Student: The target is an acyltransferase from Corynebacterium, with this sequence: MSHFVEVKQLKDMSALELHEVYKLRVGIFVNEQNTAYEEVDEIDALETTRHILIWNSPEKKEILGNIRVYEDEVEGKDVMRLGRVCVTEAERGTGLSKEMMQYTINWADETYPDKDLVLDARTPLVGWYEKFGFRQIAPEYPFADITLTPMMKLH

The starting nanobody is: QVQLVESGGGLVQAGGSLRLSCAASESLFRYDRYGWFRQAPGPEREFVATILSIADVTYYRNSVKGRFTISRDNAKNTVYLQMNNMKPEDTAVYYCAATGSPPVQAPSLFAYWGQGTQVTVSS

Predicted structure:
Amino acid sequence: MSHFVEVKQLKDMSALELHEVYKLRVGIFVNEQNTAYEEVDEIDALETTRHILIWNSPEKKEILGNIRVYEDEVEGKDVMRLGRVCVTEAERGTGLSKEMMQYTINWADETYPDKDLVLDARTPLVGWYEKFGFRQIAPEYPFADITLTPMMKLH
Amino acid sequence: QVQLVESGGGLVQAGGSLRLSCAASESLFRYDRYGWFRQAPGPEREFVATILSIADVTYYRNSVKGRFTISRDNAKNTVYLQMNNMKPEDTAVYYCAATGSPPVQAPSLFAYWGQGTQVTVSS
Repeated sequence: MSHFVEVKQLKDMSALELHEVYKLRVGIFVNEQNTAYEEVDEIDALETTRHILIWNSPEKKEILGNIRVYEDEVEGKDVMRLGRVCVTEAERGTGLSKEMMQYTINWADETYPDKDLVLDARTPLVGWYEKFGFRQIAPEYPFADITLTPMMKLH
Repeated sequence: QVQLVESGGGLVQAGGSLRLSCAASESLFRYDRYGWFRQAPGPEREFVATILSIADVTYYRNSVKGRFTISRDNAKNTVYLQMNNMKPEDTAVYYCAATGSPPVQAPSLFAYWGQGTQVTVSS
């Protein structure tokens, strides 16, 4: 893999790194998808939150992809929640999303070996997440102009 | 900023019912998630139930499934917790909470909290 991967808390990012991360996320989730939730939220800054960042090179001139991972619960059981899963438009269809997701799963398995992984997938992407071992755990629901499906990967 | 006020707590005999209400002073986000949490004597606030306000998606702690029902009146900006077949172990201070992050359930991930209302279940 020729890309440069980092796992960071928000407070450890430089201002320019954070600018790149939010430019990516706002560009996709607000501008492209018009998502109805608070894009920049308090979860980004929590002590337990880790941002998995895919850079074009160690010089970090361009962010290519992003996942956010943090501690949560599902029906009272401790889990790790994934969110803000995205890559740049130019990297769609290149396999970067698969590499990023596999890295994240491996990192989470090593860091939190006793916690299952959860996410709410855009429903058309359920089949993609199933390839990593996620399965649906609750009914799909409407969210703005899309449908979301809660999913879990057991460890 | 959302302000949350719980009501409906009190004393109930085992097997009885109570209905808690949580009035929000204003709607903060279109897709707000509301939750009920409780704290018995001891360590942490624990998850009881959550509802996503726009889609009526609900989650429950396993120990309350089939006994408790969360619901929302969107016109009144009020969330309810109907508690049936109550048990002494349901005794706690019950808190209403809200977040703009629709999938989350952990108490540490909720941004807005009420003052709490005491519920006591006598044996």

Tutor: Every structure and outcome discussed here comes from prediction, and none has been measured.

Student: Numbering each chain sequentially, what does G100R in the binder's CDR3 do?

Tutor: G100R is predicted to be strongly beneficial, and it is carried forward. Glycine only grazes target Y37 and E38. Arginine brings a complementary charge near E38, though the contact stays slight. Elsewhere, binder I54 gains packing against target F143, while binder S101 loses its hydrogen bond to target D41. Charge attraction and a less flexible loop may both contribute.

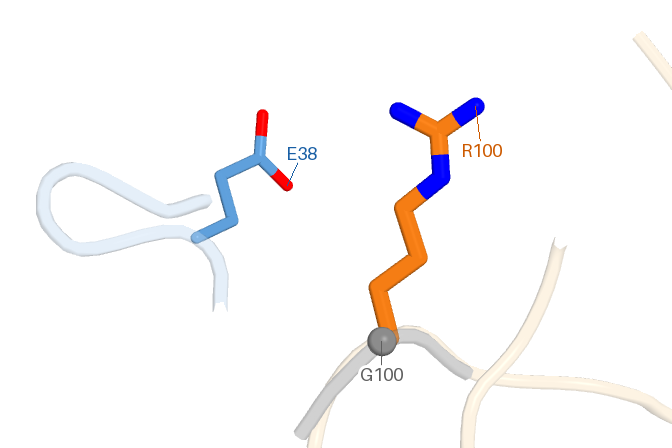
G100R is shown near target E38, with the old side chain gray, the new one orange and the target blue. The close-ups each come from a single predicted structure, whose polar contacts are dashed; the text follows the consensus of the predictions, so the two can differ.

Student: What about P103S, in the same loop?

Tutor: It is predicted to be beneficial, so it joins G100R. Proline rests against target R81 and D120 and makes a backbone hydrogen bond to R81. Serine keeps that bond and the D120 contact but gives up the packing on R81. No new contact explains the gain, though a small polar residue may suit these charged neighbours better.

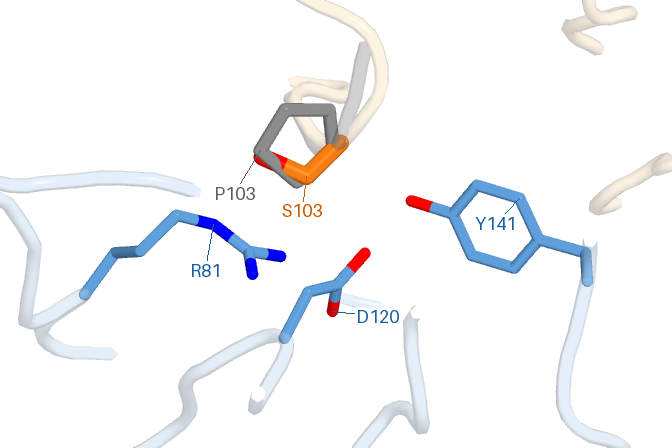
P103S is shown with target R81, D120 and Y141.

Student: How does L52I/L109M fare?

Tutor: This mutant is predicted to be strongly deleterious. In the best design so far, L52 in CDR2 lies against target Y141, and L109 in CDR3 against target Y70 and D72. The mutant has no reliable placement on the target, so I cannot describe its contacts or say which mutation is responsible.

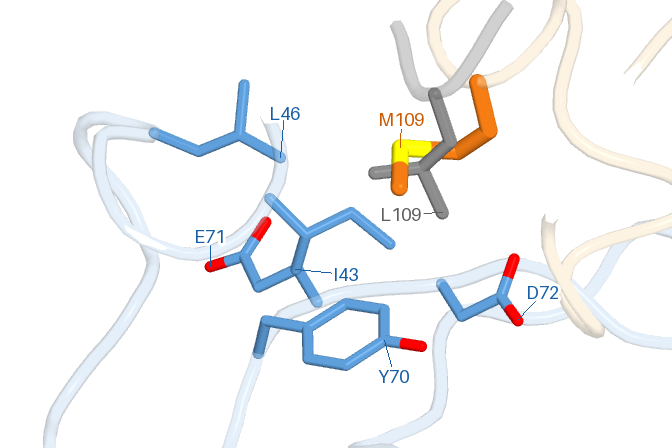
L109M is shown with target I43, L46, Y70, E71 and D72.

Student: And Y59D/L109W?

Tutor: The pair is predicted to be strongly deleterious, again without a dependable bound structure. Binder Y59 normally packs against target A138. Aspartate removes that aromatic surface, while tryptophan may be too bulky for the leucine's place by target Y70 and D72. Either could account for the loss.

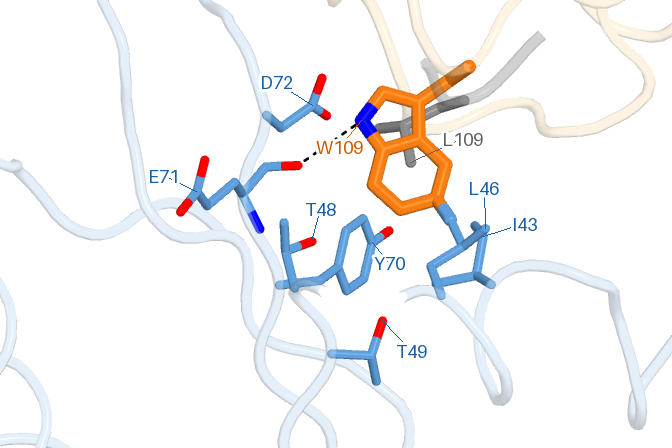
L109W is shown among target residues including I43, L46, Y70 and D72.

Student: What happens with I54T/L109K?

Tutor: The predicted effect is strongly deleterious. In CDR2, threonine hardly reaches target F143, which isoleucine packs against. Lysine at binder position 109 keeps the contact with target Y70, trades D72 for L46 and hydrogen bonds to the backbone of E71. Reduced hydrophobic packing may outweigh that bond, but the two mutations cannot be separated here.

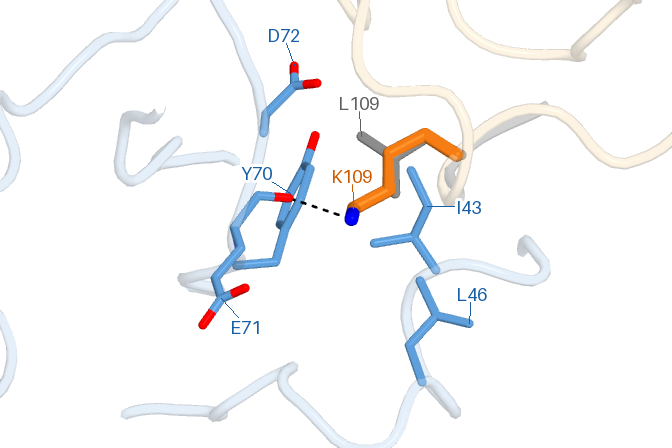
L109K is shown beside target I43, L46, Y70, E71 and D72.

Student: What does Y59M do by itself?

Tutor: Y59M is predicted to be strongly deleterious. The CDR2 tyrosine sits against target A138, whereas methionine finds no lasting contact. This suggests that a flexible hydrophobic chain cannot stand in for the broad, rigid ring.

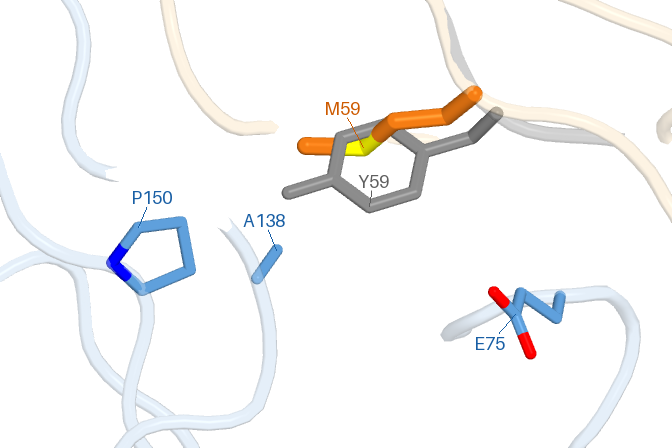
Y59M is shown with target E75, A138 and P150.

Student: And L109I alone?

Tutor: It too is predicted to be strongly deleterious. Isoleucine still packs on target Y70 and D72 and adds I43 and L46, so the contacts do not explain the drop. Perhaps branching next to the backbone fits this part of CDR3 poorly. Touching more residues need not mean a better fit.

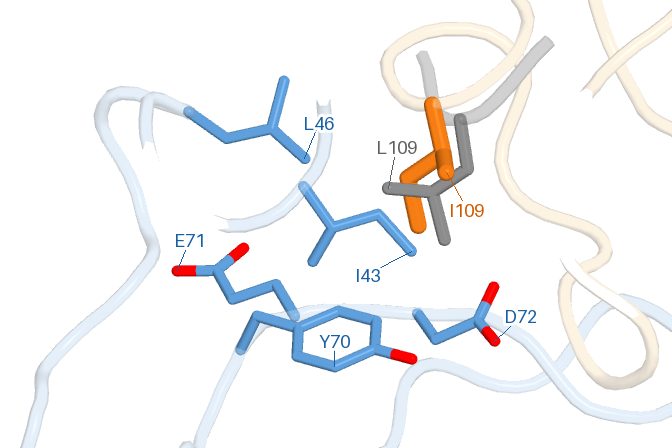
L109I is shown with target I43, L46, Y70, E71 and D72.

Student: How about L52V/P102I?

Tutor: That combination is predicted to be deleterious. The shorter valine loses the leucine's contact with target Y141. Isoleucine keeps the proline's contact with target F143 and adds Y37. Binder A55 now meets target P142, and binder S103 packs on target R81 and hydrogen bonds to D120, but binder R100 loses a salt bridge to target E38. The losses appear to outweigh the gains, with neither mutation isolated.

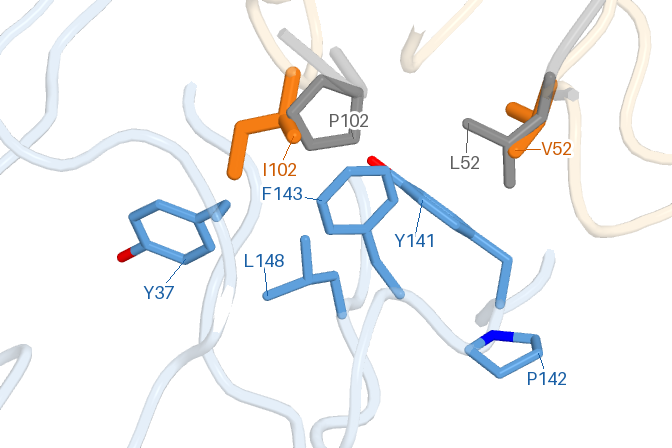
L52V/P102I is shown with target Y37, Y141, P142, F143 and L148.

Student: What is the effect of A106Y?

Tutor: A106Y is predicted to be strongly deleterious. This CDR3 alanine lies against target D72 and E73 and makes a backbone hydrogen bond to D72. With tyrosine, the binding geometry becomes uncertain. A large ring plausibly stops the loop from approaching the target strand so closely.

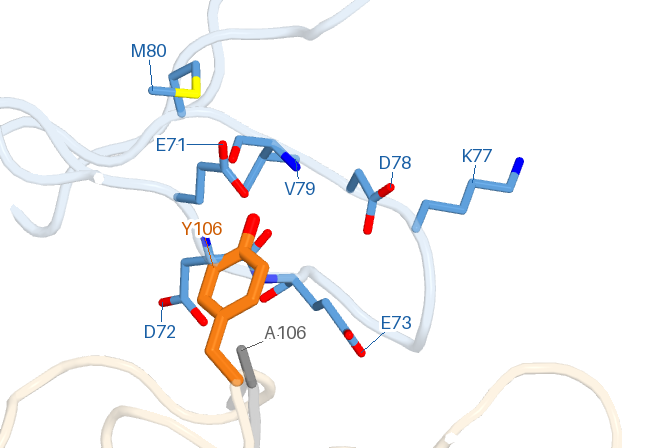
A106Y is laid onto the earlier design's pose, with target residues including E71, D72 and E73.

Student: What about L109A?

Tutor: Alanine there is predicted to be strongly deleterious. It loses the leucine's packing on target Y70 and D72 and only brushes L46. Binder S103 gains a contact with target R81, apparently too little to compensate. Together with L109I, this suggests that both the size and the shape of leucine matter.

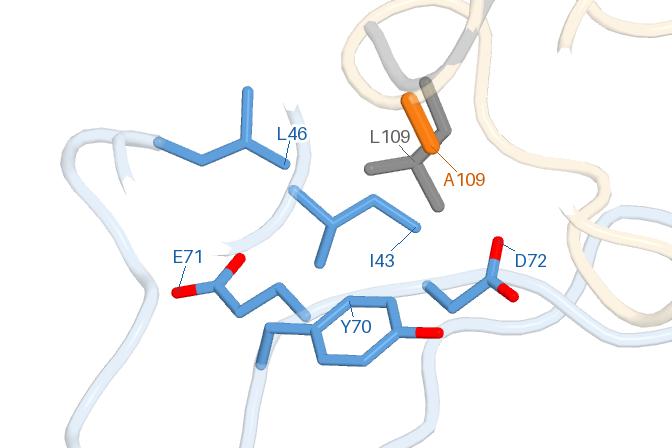
L109A is shown near target I43, L46, Y70, E71 and D72.

Student: How does L52F compare with the best design so far?

Tutor: It is predicted to be deleterious. Phenylalanine packs on target Y141 as leucine does, and binder F47, A55 and Y59 gain contacts with target G76, P142 and E75, respectively. These contacts give no clear reason for the decline, although the larger ring may shift how the binder sits.

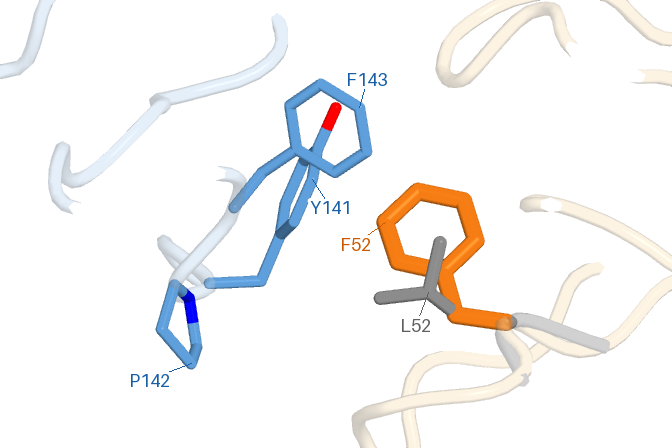
L52F is shown with target Y141, P142 and F143.

Student: And S101N/V104A?

Tutor: This mutant is predicted to be beneficial, and both mutations are kept alongside G100R/P103S. By now binder S101 has no stable contact, while the longer asparagine reaches target I43. Binder V104 only skims target I43, Y70, D72 and R81, and alanine just skims D72. Binder S103 also shifts its packing from target D120 to R81. The gain could come from the added reach, from trimming a poorly engaged valine, or from both.

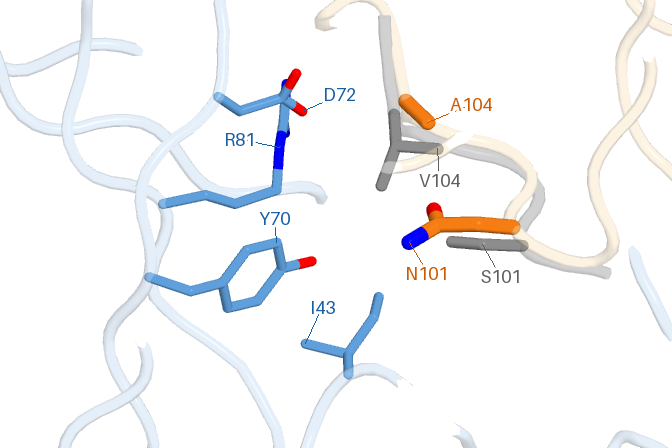
S101N/V104A is shown with target I43, Y70, D72 and R81.

Student: What does S103D do to that design?

Tutor: S103D is predicted to be strongly deleterious. Aspartate keeps the serine's backbone hydrogen bond and packing with target R81 and adds a salt bridge to it. However, it also presses its negative charge close to target D120, and binder K65 loses its packing on target E75. Repulsion from D120 probably costs more than the salt bridge returns.

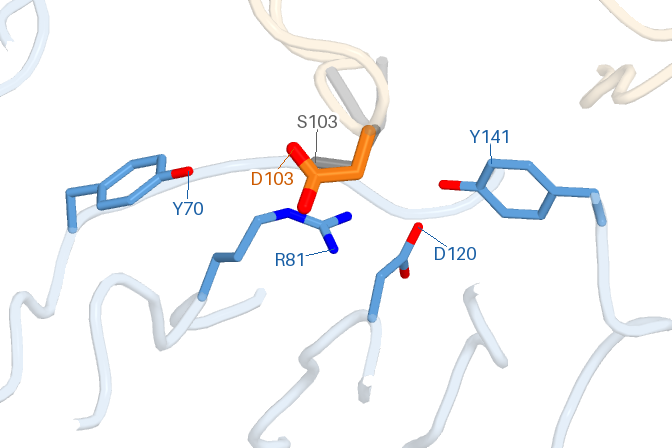
S103D is shown with target Y70, R81, D120 and Y141.

Student: What about S103P, which restores the starting residue?

Tutor: The reversal is predicted to be deleterious. Proline retains the backbone bond and packing with target R81 and adds D120, while binder Y59 gains target E75. The contacts again leave the preference unexplained, but serine is favored over proline both with and without S101N/V104A, perhaps because it constrains the backbone less.

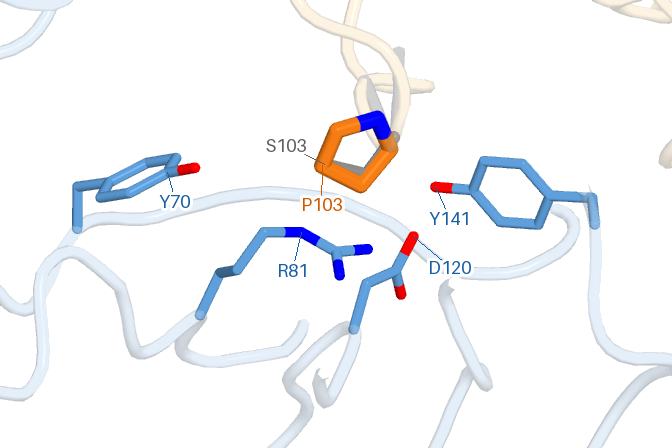
S103P is shown beside target Y70, R81, D120 and Y141.

Student: How does D32E/R100H turn out?

Tutor: Together they are predicted to be deleterious. In CDR1, glutamate packs on target F143 just as aspartate does. Histidine makes fuller contact with target E38 than arginine, yet it is mostly uncharged at neutral pH, and binder K65 loses its packing on target E75. Weaker charge attraction is a possible cause, but D32E may contribute too.

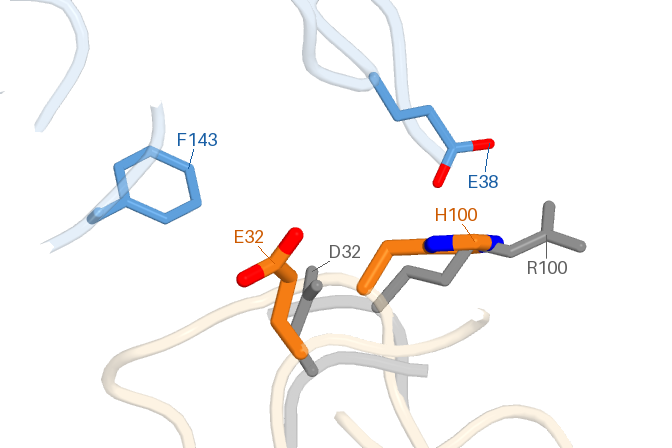
D32E/R100H is shown with target E38 and F143.

Student: Which design is best overall?

Tutor: It is G100R/S101N/P103S/V104A. Relative to the start, this set is predicted to be strongly beneficial, and its interface is modelled with confidence. The sequence is: QVQLVESGGGLVQAGGSLRLSCAASESLFRYDRYGWFRQAPGPEREFVATILSIADVTYYRNSVKGRFTISRDNAKNTVYLQMNNMKPEDTAVYYCAATRNPSAQAPSLFAYWGQGTQVTVSS

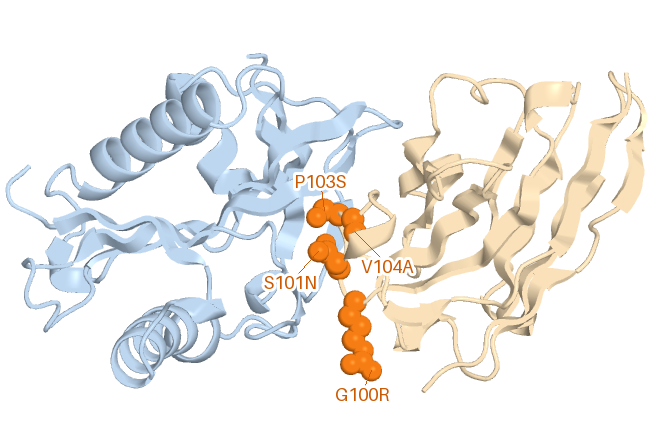
The final complex is shown with the target pale blue, the binder pale orange and the G100R/S101N/P103S/V104A side chains as orange spheres.

Student: So what does this target want from a binder?

Tutor: The predictions favor a CDR3 that lies close along target Y70 to E75. Binder Q105 and A106 make backbone hydrogen bonds to target D72, and Q105 also bonds to the backbone of target E75. Binder position 106 seems to need a small side chain, and 109 a leucine against target I43, Y70 and D72. Earlier in the loop, the predictions favor arginine at 100 near target E38, a small neutral serine at 103 beside target R81 and D120, and the pairing of N101 with A104.

A second patch relies on packing: binder L52 and V57 against target Y141, binder D32, I54 and P102 against target F143, and the ring of binder Y59 against target A138. From the framework, F47 and the positively charged K65 engage target E75, though neither is varied here.

The predictions argue against a negative charge at binder position 103, a bulky ring at 52 or 106, methionine in place of Y59, and shortening or reshaping L109, even where the replacement adds contacts.